Substitutions in an antibody Fv modelled against a melon transposase-associated domain-containing protein

The starting design was an antibody Fv modelled on a largely helical surface of a transposase-associated domain-containing protein from Cucumis melo. All structures and outcomes were computed from predicted complexes, not measured.

Target sequence: MDKGWMKLRNKLSLEYRHGVTQFLEFAKFHVDAYGRLRCPCKRCLNLNWSSLEGMERHLLTIGISPYYTEWVYHGESLSYRGT

Starting design: VH: DVQLQESGPSLVKPSQTLSLTCSVTGDSSTIFYWSWIRKFPGNRLEYMGYVGPFGFADYNPSLKSRISITRDTSKNQYYLDLNSVTTEDTATYYCANEMGEYWGQGTLVTVSA VL: DIVLTQSPATLSVTPGNSVSLSCRASQSISSYLHWYQQKSHESPRLLIKFANQLQSGIPSRFSGSGSGTDFTLSINSVETEDFGMYFCQQVYSLPFTFGGGTKLEIK

Modelled complex:
């Protein structure tokens, strides 16, 4: 999955917004029983839990952490761990 | 292919709320952001705001406290509410996707006593 | 808000001649600019996306160029169906503002 959008400085651009949607469409299948996931925005840093709408708000207003490149809390496998 | 159609009243009185519906048909499965745009007399276009696939909306600051854009995913419909209208809100209102590839036909809304 | 200034406001042309329409942004918008055509009583029609990418189904006589603050829409050999309004829109930052338009009319 292309993650170059995570480093875009203009978080109001269509490219950034499409990247946020791509992330949320990937992550939506990994919500908890209350419809929540860890929020990877620059403020929450995967420590706070949010609804998909709350994450959309944070990712579009605060921005995603550009250092969260392996989405292990959102359904990506650790493909090179455990060797 | 995707088709958009605006619907709602063509005449609204000052101080009332303007409420419009955008109905989307066809294969819109790859389109996630939906916008409202209006065209004033004199050919000036104004971007009003958008709603995202998970319900977050953001707006033109000039409309900030009186606009609401919402969605109903079960009906594939997108809504514009503009509160406290004046004659300055008389315009043709369009819905469109974020890339501007698909536009509704437009609906003229006149604000008049 | 990013202001887009289109010039000229009106451009009269004889069919068969070529024209260029200008759009200038009040700050750099990279290449995040779209061009639209709008004929009387019709909805806007996307012509060019991201400054220079021709939209599917648009005739190749339309082209776009520029980046930063200065953008141009070119129409080679104008046809009678091309008359109408032309708008630029920046898609760099919200609100995604439009230019004031250029009216292309028959001379």

Heavy- and light-chain residues carry the prefixes H: and L:, and target residues carry none. Numbering is sequential along each chain rather than by an antibody scheme.

CDR-H2 lay across the target's Leu24, Leu52, Glu56, Arg57, Leu60 and Thr61, with backbone hydrogen bonds to Glu56. H:Tyr33, H:Tyr50 and L:Phe96 gathered around Arg17, H:Glu98 hydrogen-bonded to His18, and the light chain covered the stretch from Asn10 to Glu15. Each trial was built on and compared with the best design so far, the incumbent.

Trial 1. H:p.Tyr50His decreased predicted affinity relative to the incumbent. The CDR-H2 tyrosine had rested against Arg17, whereas the variant could not be placed reliably. Histidine's smaller ring may have supported the arginine less well.

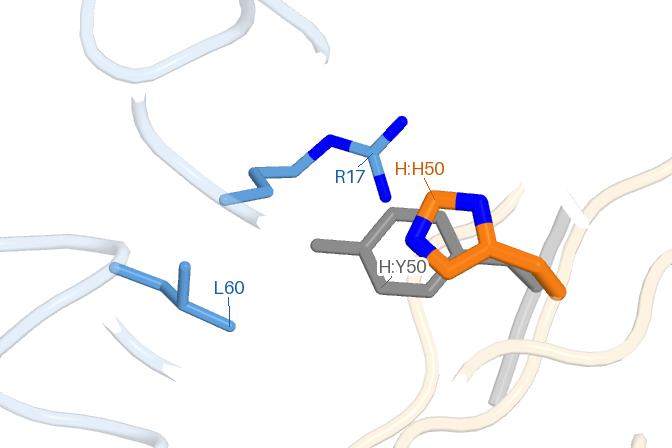
H:p.Tyr50His near Arg17 and Leu60, with the old side chain gray, the new one orange and target residues blue. In every panel, a dashed line is a polar contact in that particular model; some don't hold up in repeat predictions, and the text doesn't count them.

Trial 2. L:p.His34Gly left the modelled complex about as stable as before. The CDR-L1 histidine had only grazed Leu14, and glycine made no consistent contact, suggesting that little was lost. The incumbent was retained.

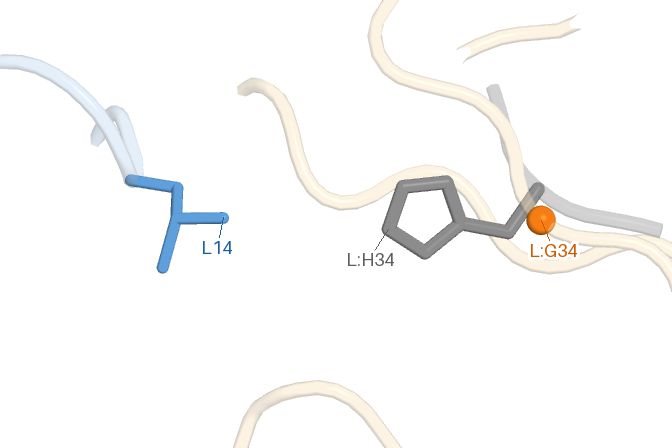
L:p.His34Gly near Leu14.

Trial 3. With H:p.Gly52Asn and H:p.Glu98Lys together, predicted binding trailed that of the incumbent. H:Gly52 had sat at the edge of Glu56, while H:Glu98 in CDR-H3 had contacted Leu14 and hydrogen-bonded to His18. The variant's position was uncertain, and this trial could not separate the two effects.

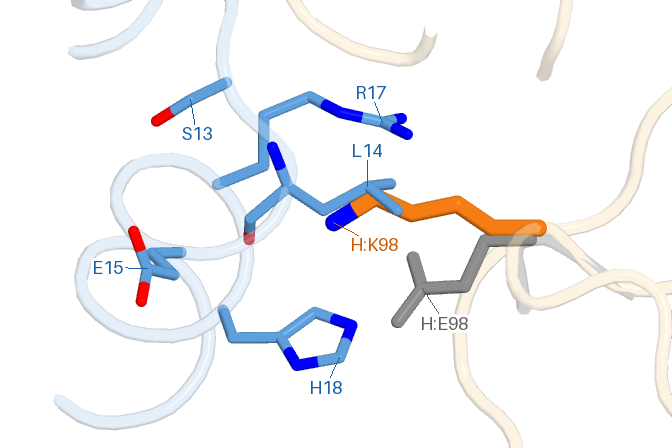
H:p.Glu98Lys laid onto the earlier pose, with Leu14, Arg17 and His18.

Trial 4. H:p.Glu98Ser lowered predicted affinity. No dependable binding arrangement emerged, but serine, short and uncharged, probably could not reproduce the glutamate's reach to Leu14 and His18.

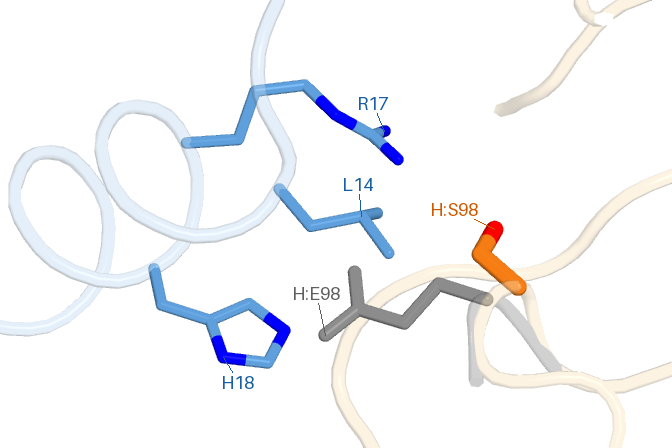
H:p.Glu98Ser laid onto the earlier pose, with Leu14, Arg17 and His18.

Trial 5. H:p.Pro53Leu destabilized the modelled complex. The proline had lain against Thr21, and the leucine variant had no well-defined placement. Proline restricts its backbone and may have held CDR-H2 in shape for bonding to Glu56.

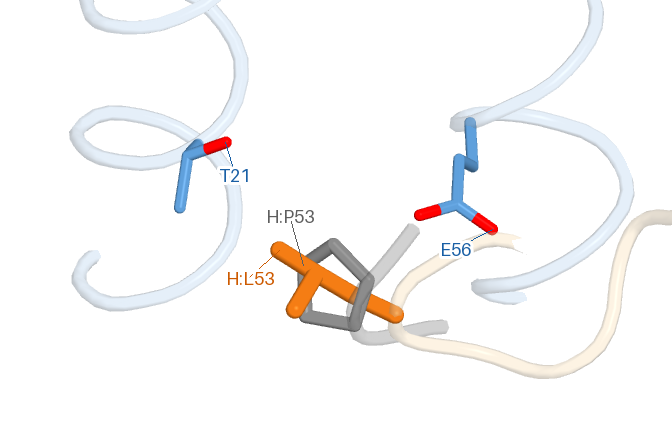
H:p.Pro53Leu near Thr21 and Glu56.

Trial 6. Predicted binding by the L:p.Leu94Asp variant surpassed that of the incumbent. The CDR-L3 leucine had merely brushed Leu12. Aspartate settled against it, shared a backbone-to-backbone hydrogen bond with it and formed a salt bridge with Arg17. L:Val91 gained a backbone bond to Leu14 and H:Phe54 reached Glu53, although H:Tyr33 lost its bond to the Arg17 backbone. Pairing the arginine's positive charge plausibly drove the gain, and the variant became the incumbent.

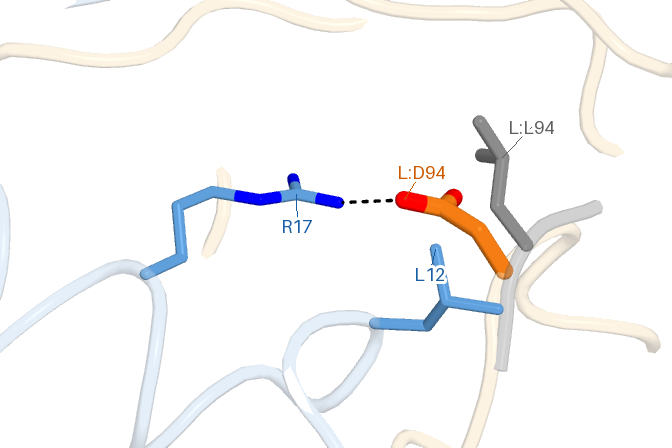
L:p.Leu94Asp with Leu12 and Arg17.

Trial 7. H:p.Tyr33Phe matched the incumbent in predicted affinity and was not carried forward. Phenylalanine kept the contacts with Arg17 and Leu60 but lost the hydrogen bond to Thr21, so the hydroxyl appeared dispensable at this stage.

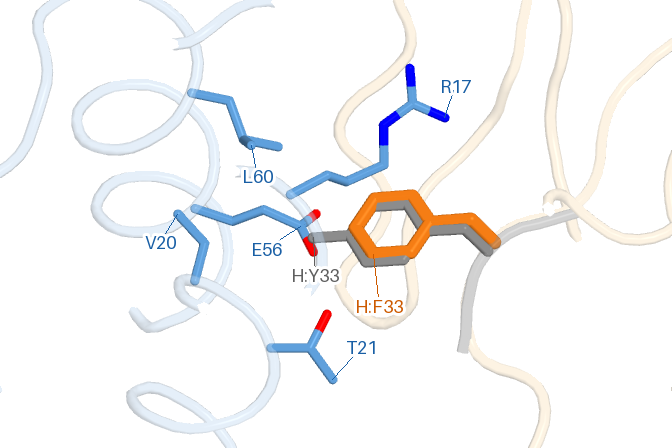
H:p.Tyr33Phe with Arg17, Thr21 and Leu60.

Trial 8. H:p.Phe32Pro with H:p.Phe54Ile strongly destabilized the modelled complex. H:Phe32 had contacted Thr21 and Glu25, and H:Phe54 had spread across Leu24, Lys28, Leu52, Glu53 and Glu56. The variant could not be positioned with confidence. Lost aromatic coverage or a constrained CDR-H1 backbone could have contributed, but neither substitution was isolated.

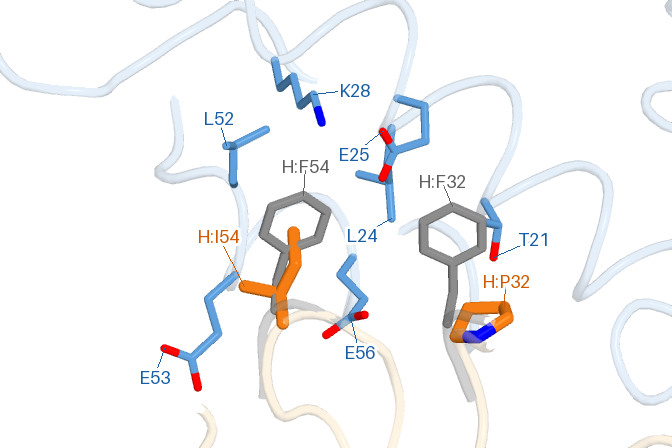
H:p.Phe32Pro and H:p.Phe54Ile with Thr21, Leu24, Glu25, Leu52 and Glu56.

Trial 9. With H:p.Glu98Lys alone, predicted binding fell far behind that of the incumbent, and no reliable arrangement was found. Lysine replaced the acidic partner of His18 with a positive charge near Arg17. Together with the serine result, this suggested that the site favored a carboxylate.

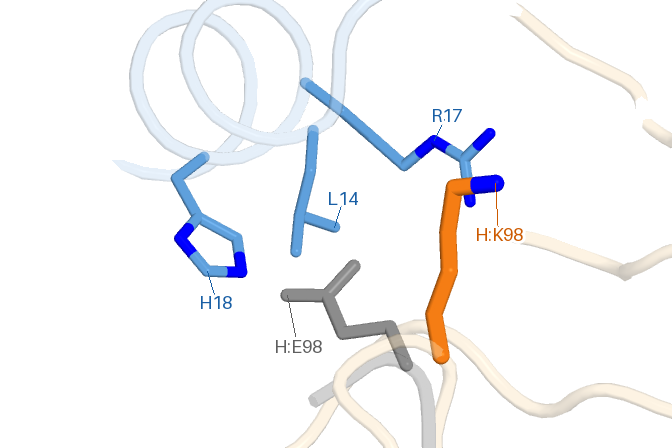
H:p.Glu98Lys laid onto the earlier pose, with Leu14, Arg17 and His18.

Trial 10. H:p.Phe32Gly greatly increased predicted affinity. The CDR-H1 ring had rested on Thr21 and Glu25, whereas glycine only skimmed Thr21. Neighboring H:Ile31 now engaged Glu25 and Lys28, and H:Tyr33 switched its hydrogen bond from Thr21 to Glu56. Less bulk or greater backbone freedom may have let the loop seat better against the helix. The variant became the incumbent.

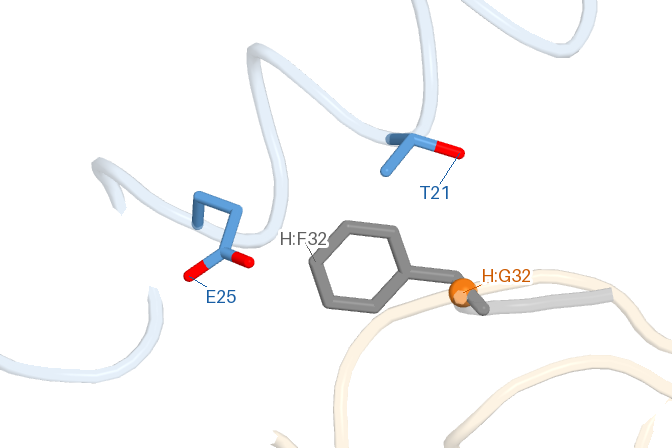
H:p.Phe32Gly with Thr21 and Glu25.

Trial 11. H:p.Tyr50Val markedly destabilized the modelled complex. Valine scarcely reached Arg17, and a new contact between L:Phe96 and Leu12 did not compensate. As with histidine, the loss was consistent with the arginine favoring a large aromatic neighbor.

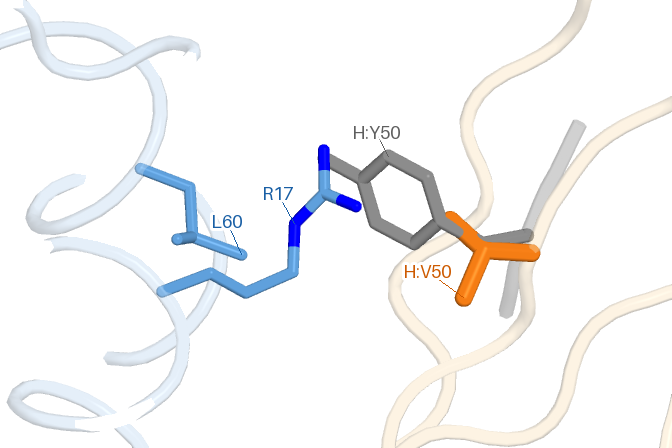
H:p.Tyr50Val with Arg17 and Leu60.

Trial 12. With H:p.Ile31Thr and H:p.Tyr50Glu, predicted binding lagged far behind that of the incumbent. The isoleucine had contacted Thr21, Glu25 and Lys28, and the tyrosine Arg17, but the variant's placement was unresolved. Earlier losses at H:Tyr50 made its replacement a plausible cause, despite the complementary charge, although a contribution from the threonine could not be excluded.

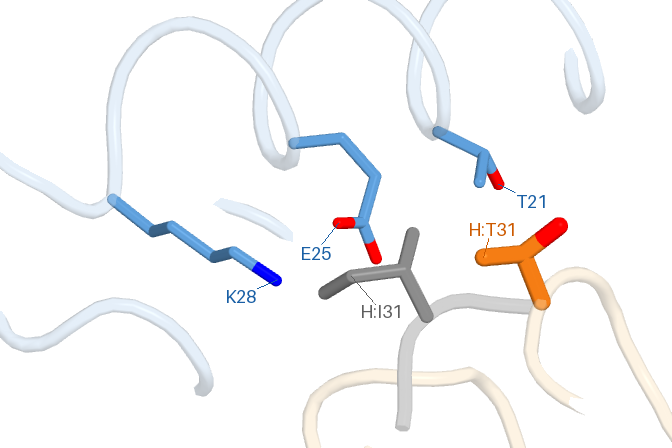
H:p.Ile31Thr with Thr21, Glu25 and Lys28.

Trial 13. H:p.Thr30Lys with L:p.Tyr32Asp raised predicted affinity. H:Thr30 had made no consistent contact, and lysine came just within reach of the oppositely charged Glu25, while H:Ile31 gained contact with Leu24. L:Tyr32 had contacted Ser13 and hydrogen-bonded to Glu15, whereas aspartate put a like charge beside Glu15, which is normally unfavorable. These contacts did not clearly explain the gain, and neither substitution could be credited alone. Both passed into the new incumbent.

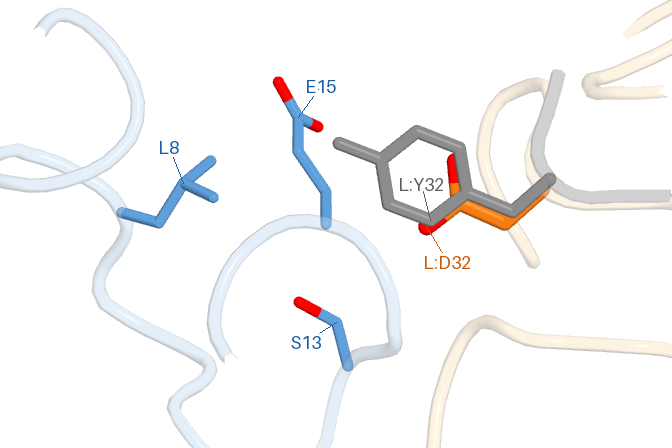
L:p.Tyr32Asp with Leu8, Ser13 and Glu15.

Trial 14. L:p.Phe96Ile severely destabilized the modelled complex. The CDR-L3 ring had spanned Ser13, Leu14 and Arg17, whereas isoleucine held no lasting contact. H:Ile31 also lost Leu24 and Glu25, while H:Tyr33 and H:Pro53 returned to Thr21 and H:Tyr33 to the Arg17 backbone. The ring thus seemed to help position the whole Fv.

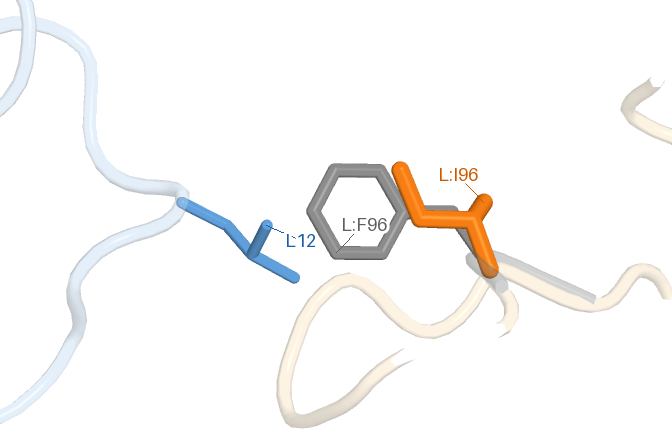
L:p.Phe96Ile with Leu12, the old binder laid onto the new pose.

Trial 15. Predicted binding by the H:p.Pro53Asp variant fell short of the incumbent's. Proline by now lay against Leu24 and Glu56. Aspartate made a backbone hydrogen bond to Glu56 but brought negative charge near Glu25, and H:Ile31 lost Leu24 and Glu25. Repulsion may have contributed, although the loss with uncharged leucine also pointed to a role for proline's shape.

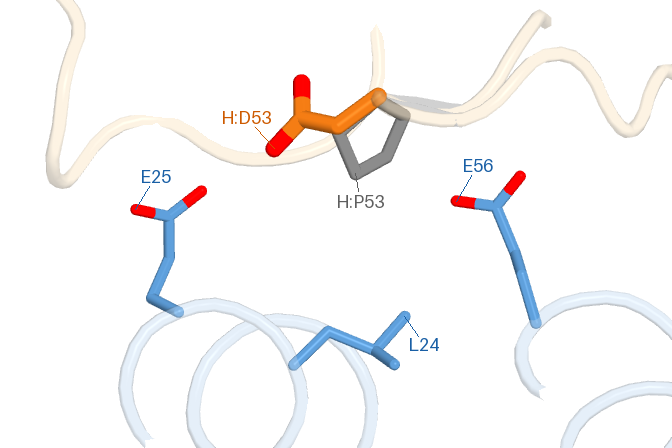
H:p.Pro53Asp with Leu24, Glu25 and Glu56.

Trial 16. H:p.Ile31Val with H:p.Gly32Pro reduced predicted affinity. Proline contacted Thr21 more fully than glycine had, but valine kept none of the isoleucine's hold on Leu24, Glu25 and Lys28. H:Glu98 also lost a hydrogen bond to Thr21. The shorter side chain, the stiffer backbone or both may have unseated CDR-H1.

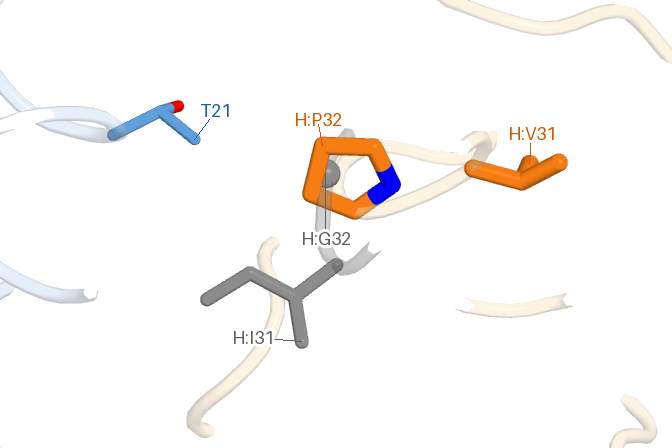
H:p.Ile31Val and H:p.Gly32Pro with Thr21, the old binder laid onto the new pose.

Trial 17. L:p.Val91Met sharply destabilized the modelled complex. Valine had sat against Leu14, their backbones hydrogen-bonded, whereas methionine only brushed Leu12 and Arg17. H:Ile31 lost Leu24 and its backbone bond to Glu25, and H:Tyr33 lost its bond to Glu56. The longer side chain probably fitted poorly and shifted the interface.

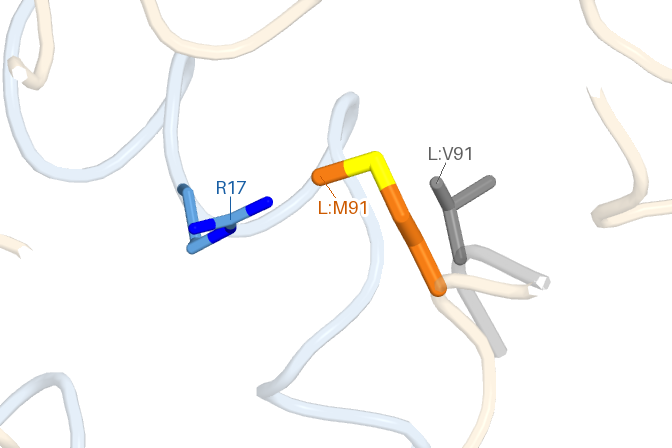
L:p.Val91Met with Arg17, the old binder laid onto the new pose.

The best design overall came from trial 13 and carried H:p.Thr30Lys, H:p.Phe32Gly, L:p.Tyr32Asp and L:p.Leu94Asp. Its interface was confidently modelled, and its predicted binding far exceeded that of the starting design.

Final design: VH: DVQLQESGPSLVKPSQTLSLTCSVTGDSSKIGYWSWIRKFPGNRLEYMGYVGPFGFADYNPSLKSRISITRDTSKNQYYLDLNSVTTEDTATYYCANEMGEYWGQGTLVTVSA VL: DIVLTQSPATLSVTPGNSVSLSCRASQSISSDLHWYQQKSHESPRLLIKFANQLQSGIPSRFSGSGSGTDFTLSINSVETEDFGMYFCQQVYSDPFTFGGGTKLEIK

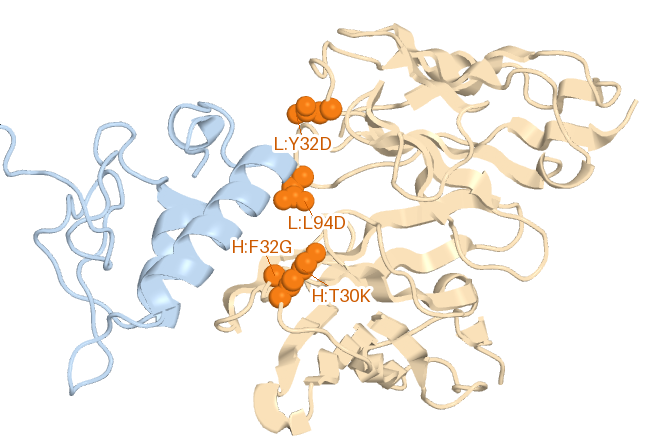
The whole final complex, with the target pale blue, the binder pale orange and side chains that differ from the start as orange spheres.

The predictions favored surrounding Arg17 with both aromatic and acidic side chains. H:Tyr33, H:Tyr50 and L:Phe96 supplied the rings, H:Glu98 and L:Asp94 formed salt bridges, and framework H:Tyr47 added a hydrogen bond. Beside Leu14, they favored compact L:Val91, with the CDR-L3 backbone bonded to Asn10, Leu12 and Leu14.

Along the helices, the favored arrangement had small, flexible H:Gly32 next to H:Ile31, which covered Leu24, Glu25 and Lys28. H:Pro53 was preferred in a CDR-H2 loop whose backbone bonded to Glu56, with H:Phe54 and H:Phe56 covering the surface from Leu24 to Thr61. The evidence for H:Ile31, H:Phe54, H:Lys30 and L:Asp32 came from paired substitutions, and H:Phe56 was never varied.

The predictions argued against smaller replacements for H:Tyr50 or L:Phe96, a neutral or basic substitute for H:Glu98, leucine or aspartate in place of H:Pro53, a bulky ring in place of H:Gly32, and a longer side chain in place of L:Val91.